Engineer: The target is ribose-5-phosphate isomerase A from Nitrobacter hamburgensis: MTLDALKRQAAARALEYVEDGMRLGLGTGSTAKHFVELLGERVRDGLKVVGVPTSEATRADAERCGIPLTTLDDLDRLDLTVDGADEIDPDLNLIKGGGGALLREKIVAAASERMIVIADETKWVAGLGRFPLPIEVIPFGLAATRRAIAEAFTKAGASGQMVVRKGPDGLAFVTDGGHWIFDAHLGQIPDASHLAGLLNPIPGVVEHGLFIGLARVAMLAGAQGIRVVERR

The starting binder is a nanobody: EVQLLESGGGLVQPGGSLRLSCAASGRPISKLIMAWFRQAPGKERELVSEIGRFGYIIYADSVKGRFTISRDNSKNTLYLQMNSLKPEDTAVYYCNALVLRGFDEDSYWGQGTLVTVSS

Here is the predicted structure of the unmutated complex.
Amino acid sequence: MTLDALKRQAAARALEYVEDGMRLGLGTGSTAKHFVELLGERVRDGLKVVGVPTSEATRADAERCGIPLTTLDDLDRLDLTVDGADEIDPDLNLIKGGGGALLREKIVAAASERMIVIADETKWVAGLGRFPLPIEVIPFGLAATRRAIAEAFTKAGASGQMVVRKGPDGLAFVTDGGHWIFDAHLGQIPDASHLAGLLNPIPGVVEHGLFIGLARVAMLAGAQGIRVVERR
Amino acid sequence: EVQLLESGGGLVQPGGSLRLSCAASGRPISKLIMAWFRQAPGKERELVSEIGRFGYIIYADSVKGRFTISRDNSKNTLYLQMNSLKPEDTAVYYCNALVLRGFDEDSYWGQGTLVTVSS
Repeated sequence: MTLDALKRQAAARALEYVEDGMRLGLGTGSTAKHFVELLGERVRDGLKVVGVPTSEATRADAERCGIPLTTLDDLDRLDLTVDGADEIDPDLNLIKGGGGALLREKIVAAASERMIVIADETKWVAGLGRFPLPIEVIPFGLAATRRAIAEAFTKAGASGQMVVRKGPDGLAFVTDGGHWIFDAHLGQIPDASHLAGLLNPIPGVVEHGLFIGLARVAMLAGAQGIRVVERR
Repeated sequence: EVQLLESGGGLVQPGGSLRLSCAASGRPISKLIMAWFRQAPGKERELVSEIGRFGYIIYADSVKGRFTISRDNSKNTLYLQMNSLKPEDTAVYYCNALVLRGFDEDSYWGQGTLVTVSS
């Protein structure tokens, strides 16, 4: 099985949990794109749902697939968010943001009663941090913000190089919110919840890729089928 | 509470065809996620194909284009049509049913049916 086929399998399993009348958060990235496409097929066959996209890319994909869309200004809560991840640990804490959409993804997930994370099995890790941690930052005062982030790493028992993410043109990648991303090469994060708590108060940090306590269920596709893991 | 009985296995020459059947009882298969798995000697059980309640179908890459999963809800039976069989398709084939209860999945397995592809 290719990784793409496994991603589609995970997305297809998550679709089994979508019910008529649901208000859905629509994730971003290659795995979430499979979910949007499959959901669109069911909508064209009569499924009644409404979606809130996590990125401009997802909004465009969902519109193309015929999924009715709304905003978090029109809704005060969502029933279910389905999204991917870059890493998933046994407590269902995540690293997300490889696709550059972490801010809206986190806002949408936090507004949801439940979040299902969908992934191929290679995303399951014993501890977070091998994937570089994305941290969304305001460009103003970047050097001061970088120093404060490095101090937070040290307090959390982590260290590593931070690199400003580049887009395909070689210039700084700009998020949907007009921000930049540091990719922090930490290798391991001993206490993800502690680090998240140290990062959020930093004035130049908008958000970060540590999704703590948001995912309720993981659906992991592998050669032996789908493994469904529920947070204890 | 779900019972599954596979049939249709046997010995076949390379390039041949077989159709496997899985008769289900206890619950309508239209309300279940149904799948075929296989296990070759000395190997882990692997997914061959899956069919969801809403008609999505997944195939392992090794069988795509050669195998076709289907179901007949009126007979409560799952099928696997296997064409262009190869020696590497030799395995015990298992029928699997998943009953969804919230995010809990109750898995039910048949006894398996042996498929041997050999000259």

Where does it sit?

Analyst: Mainly along the target helix carrying Gln9, Ala12, Arg13, Glu16 and Tyr17, with CDR3 reaching toward target strand residues Arg114 and Glu230. Numbering is sequential along each chain, not by an antibody scheme. Structures and binding outcomes alike are computer predictions, not measurements.

Engineer: Binder Leu100, in CDR3, rests against target Glu16 and Tyr17. Would L100K hurt binding?

Analyst: No, likely no real effect, so the baseline stays. Lysine touches the same residues, its hydrocarbon stem probably standing in for leucine.

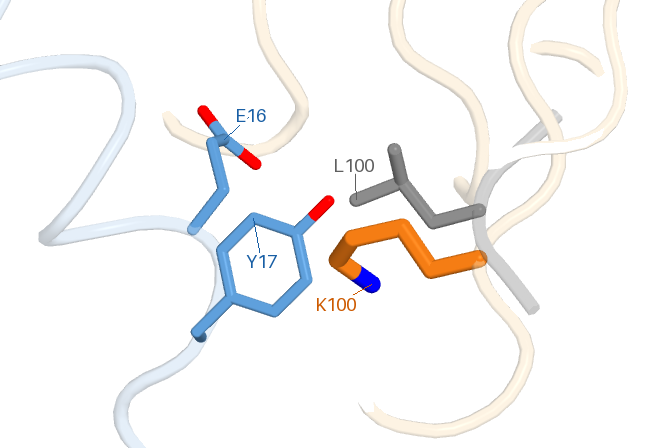
L100K beside target Glu16 and Tyr17, with the old side chain gray, the new one orange and target residues blue. Each close-up shows one of several predicted models, with close polar atoms joined by dashes; the discussion ignores those that don't recur across predictions.

Engineer: Binder Gly52, in CDR2, grazes target Glu16. Would G52K bind any differently from the baseline?

Analyst: Yes, far more weakly, by prediction. The mutant cannot be placed reliably, so there are no contacts to read. There may be no room for a long side chain so near the helix.

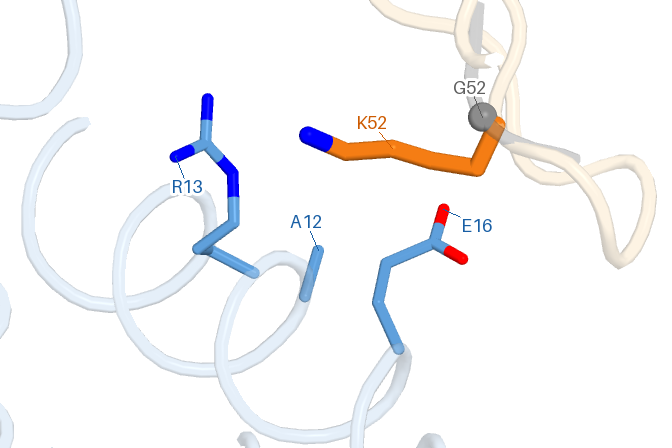
G52K with target Ala12, Arg13 and Glu16.

Engineer: Binder Glu105 forms a salt bridge with target Arg13 and a hydrogen bond with Tyr17, while binder Leu100 lies on target Glu16 and Tyr17. Is L100F with E105A a gain, a loss or neutral?

Analyst: A large predicted loss, with no dependable pose. Alanine cannot make glutamate's bonds, and phenylalanine may crowd the helix, but the two effects cannot be separated.

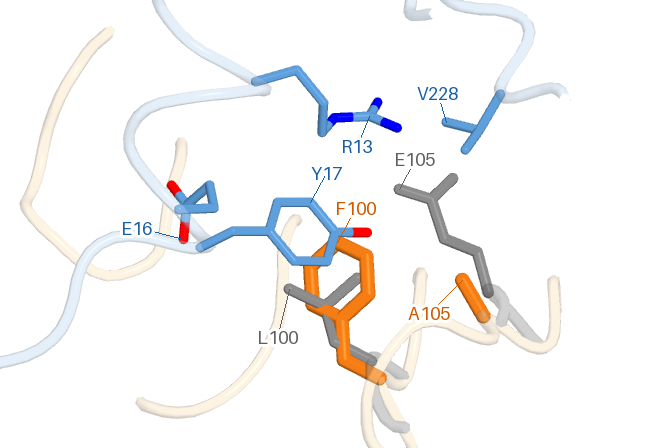
L100F and E105A laid onto the earlier pose, with target Arg13, Glu16, Tyr17 and Val228.

Engineer: Binder Arg53, in CDR2, holds target Glu16 through a salt bridge and hydrogen bonds involving both backbones. Does R53L cost us anything?

Analyst: Yes, predicted binding falls. Leucine keeps its backbone hydrogen bond and leans on Glu16, but loses the salt bridge and the bond to the target's backbone. Packing seems a poor substitute for those.

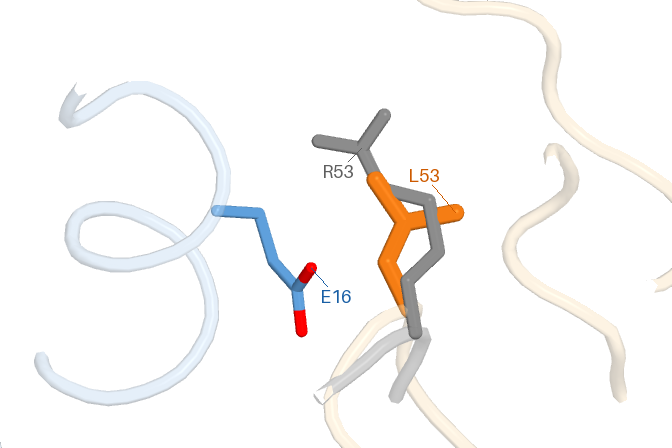
R53L beside target Glu16.

Engineer: Binder Tyr59, in CDR2, brushes target Met1, and binder Phe103, in CDR3, nestles against target Tyr17, Arg114, Ile116 and Val217. Would Y59S with F103Y strengthen the grip?

Analyst: Yes, it is predicted to, and this mutant becomes the baseline. Ser59 still hardly reaches Met1, while Tyr103 meets target Tyr17, Leu80 and Arg114. Binder Arg53, Phe54 and Tyr56 add contacts with target Glu16, Leu15 and Glu41, respectively. CDR2 may settle better, though this mutant cannot tell us which substitution matters.

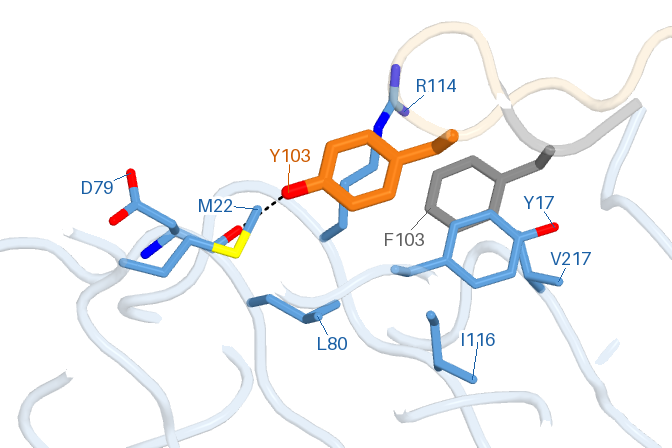
F103Y among target Tyr17, Leu80, Arg114, Ile116 and Val217.

Engineer: Binder Asp104, in CDR3, sits near target Glu230, another negative charge. Would D104E hurt how the binder sticks?

Analyst: No, it is predicted to help, and it joins the baseline. Glu104 only skims Glu230. Its longer side chain probably lets the carboxylate swing away, easing repulsion.

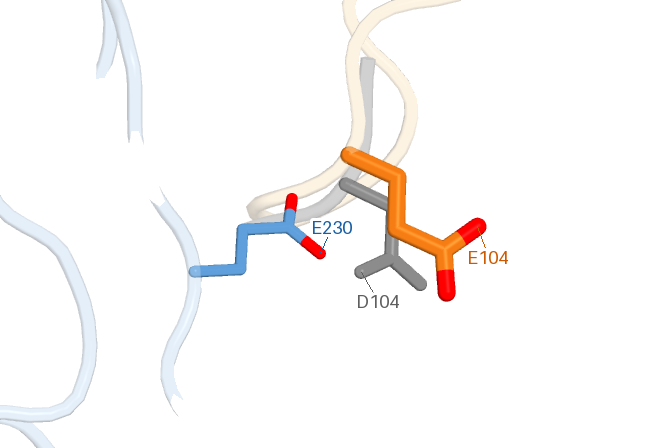
D104E beside target Glu230.

Engineer: Binder Tyr103 now contacts target Tyr17, Leu80, Arg114 and Ile116. Would reverting it, Y103F, change binding?

Analyst: No, essentially no change is expected, so Tyr103 stays. Phenylalanine touches the same residues, and the hydroxyl looks dispensable. That hints that Y59S drove the earlier paired gain, although its own contacts don't explain how.

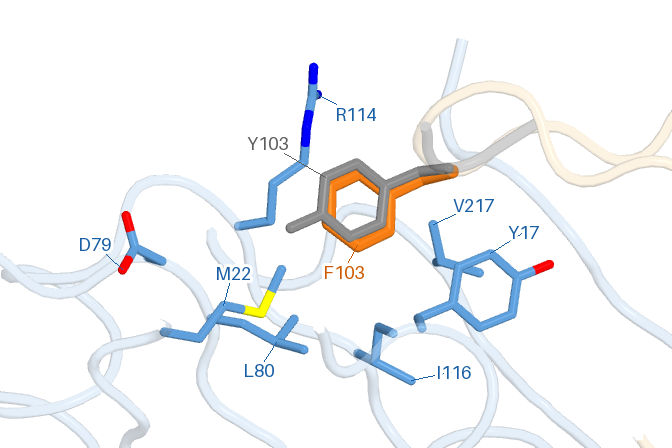
Y103F among target Tyr17, Leu80, Arg114, Ile116 and Val217.

Engineer: Binder Tyr56, in CDR2, lies across target Arg8, Gln9 and Ala12, and binder Tyr103 covers the patch around target Tyr17 and Arg114. Label Y56R with Y103T: gain, loss or neutral.

Analyst: Loss, predicted to be large, and no trustworthy pose emerges. Removing both rings probably strips away packing, and the new arginine may repel target Arg8. Either substitution could be responsible.

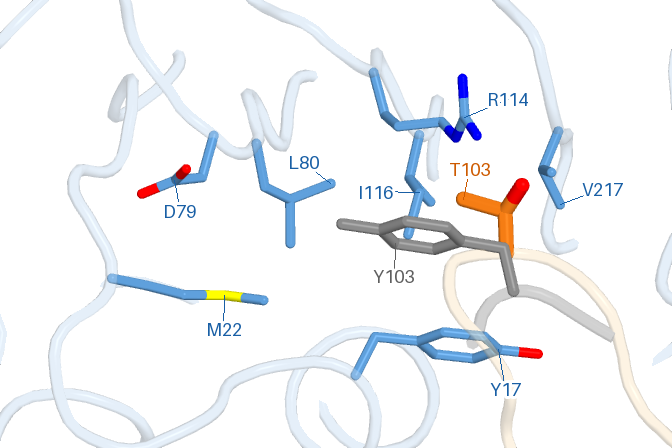
Y103T with target Tyr17, Leu80, Arg114, Ile116 and Val217.

Engineer: Back to binder Arg53, with its salt bridge, hydrogen bonds and packing at target Glu16. Does R53V cost any binding?

Analyst: Yes, a great deal in the model. Valine retains only its backbone hydrogen bond, and binder Phe54 comes off target Leu15. As with leucine, the missing charge likely matters, and the shorter valine loses the packing too.

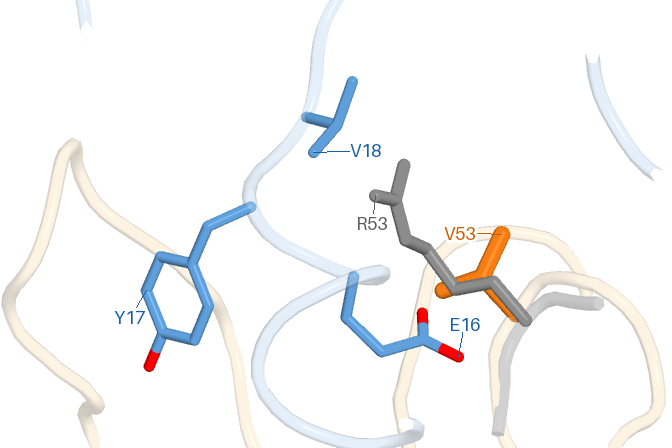
R53V with target Glu16, Tyr17 and Val18.

Engineer: Binder Ile58, in CDR2, rests on target Gln9. Would I58D tighten the hold?

Analyst: No, the predicted hold is far weaker. Aspartate still touches Gln9 and adds a hydrogen bond to it, while binder Tyr103 loses target Leu80. The new bond probably cannot repay the cost of partly burying a charge where a hydrophobic side chain sat.

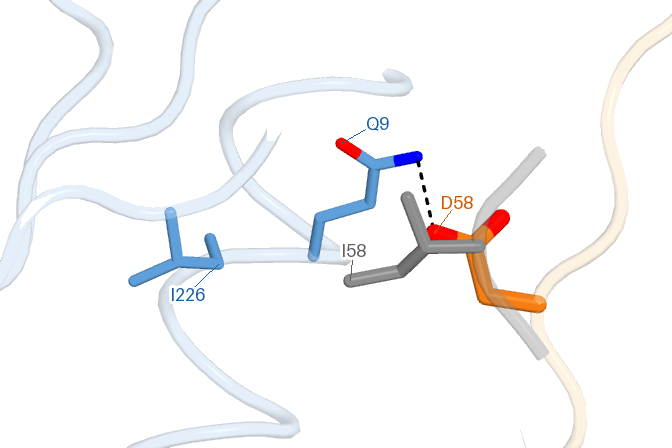
I58D with target Gln9 and Ile226.

Engineer: Binder Gly102, in CDR3, makes only glancing contact with target Tyr17. Would G102W hurt?

Analyst: Yes, it's predicted to hurt. Tryptophan settles against target Tyr17, Leu80 and Arg114, but binder Tyr103 loses target Tyr17, Leu80 and Ile116. The neighbouring rings appear to compete for one patch.

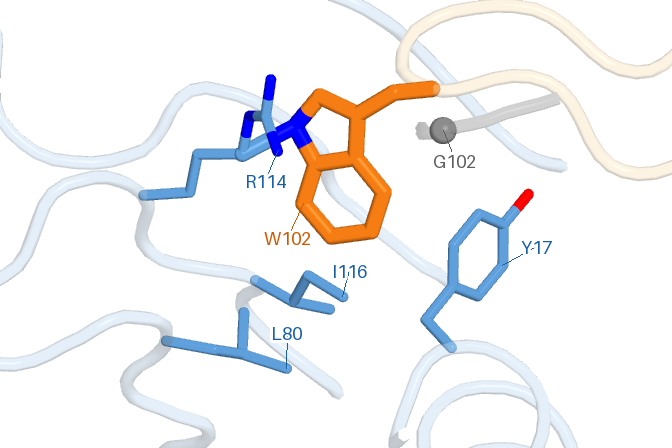
G102W with target Tyr17, Leu80, Arg114 and Ile116.

Engineer: Binder Ser59 scarcely meets target Met1, while binder Glu105 pairs with target Arg13, hydrogen-bonds to Tyr17 and touches Val228. Would S59Y with E105Q bind differently from the baseline?

Analyst: Yes, far more weakly in the prediction, and the pose shifts. Tyr59 has no stable target contact. Gln105 hydrogen-bonds to target Arg13 and the backbone of Ile226, but the salt bridge and the Tyr17 bond are gone. Losing the charge is a plausible cause, though restoring Tyr59 may contribute.

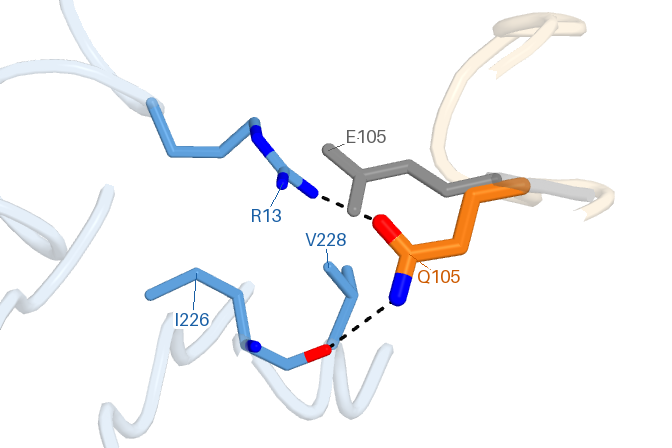
E105Q with target Arg13, Ile226 and Val228, the old binder laid onto the new pose.

Engineer: Binder Glu104 just skims target Glu230. Is E104G a gain, a loss or neutral?

Analyst: A predicted gain, and it enters the baseline. The Gly104 backbone hydrogen-bonds to target Tyr17 and Glu230. Binder Arg101 gains a salt bridge with Glu230, and the binder's Gly102 backbone bonds to target Arg114, although binder Tyr103 leaves target Tyr17 and Leu80. Dropping the acid probably removes the remaining repulsion, and glycine's flexibility may let the loop lie closer.

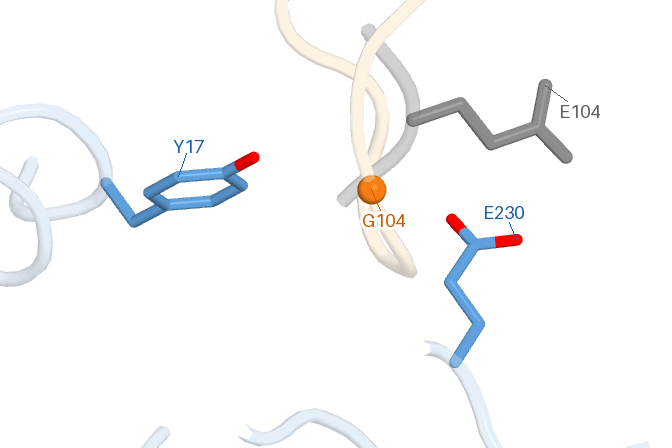
E104G with target Tyr17 and Glu230.

Engineer: Binder Ile58 still leans on target Gln9, with binder Ser59 at the fringe of target Met1. Does I58S with S59Y cost us anything?

Analyst: Yes, binding is expected to drop, so the baseline stands. Ser58 touches Gln9 and hydrogen-bonds to it, Tyr59 stays peripheral, and binder Arg101 loses its salt bridge with target Glu230. As with aspartate, a polar residue may be a poor replacement for isoleucine, but S59Y could share the blame.

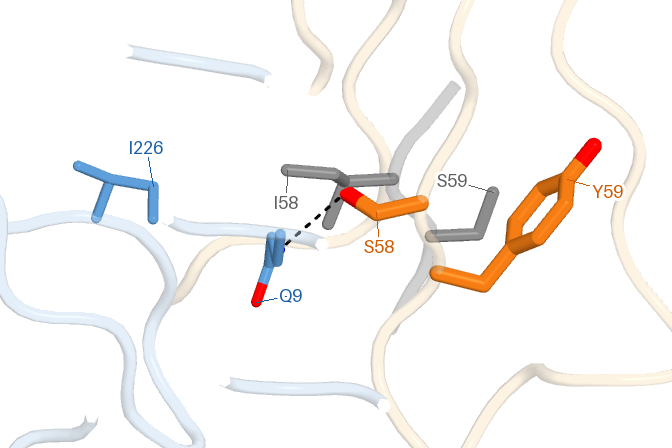
I58S and S59Y with target Gln9 and Ile226.

Engineer: Which design comes out best overall?

Analyst: The one carrying Y59S, F103Y and D104G, the last reached by way of glutamate. Its interface is confidently modelled, and it is predicted to bind far better than the start: EVQLLESGGGLVQPGGSLRLSCAASGRPISKLIMAWFRQAPGKERELVSEIGRFGYIISADSVKGRFTISRDNSKNTLYLQMNSLKPEDTAVYYCNALVLRGYGEDSYWGQGTLVTVSS

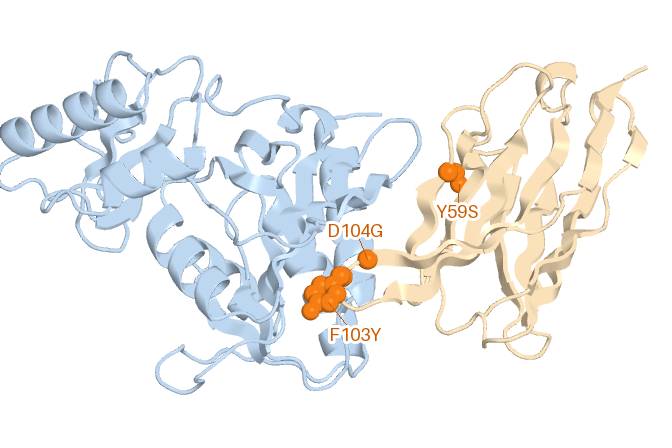
The whole final complex, target pale blue and binder pale orange, with side chains that differ from the start as orange spheres.

Engineer: So what does this target want from a binder?

Analyst: The predictions favor opposite charges facing its helix: binder Arg53 against target Glu16 and Glu19, and binder Glu50 and Glu105 against target Arg13. Arg53 has the clearest support, since Glu105 changes only alongside other substitutions and Glu50 is untested.

Around those charges, they favor hydrophobic packing, with binder Phe54, Tyr56 and Ile58 along the helix, though only Ile58 is varied alone. At binder position 103, phenylalanine and tyrosine serve about equally where compared, position 100 accepts leucine or lysine, and serine seems preferable at 59.

They also favor glycine at binder positions 52, 102 and 104, with CDR3 bonding through its backbone and Arg101 pairing with target Glu230. They argue against bulk at 52 or 102, an acid at 58 or 104, and trading a salt bridge for a hydrophobic contact at 53.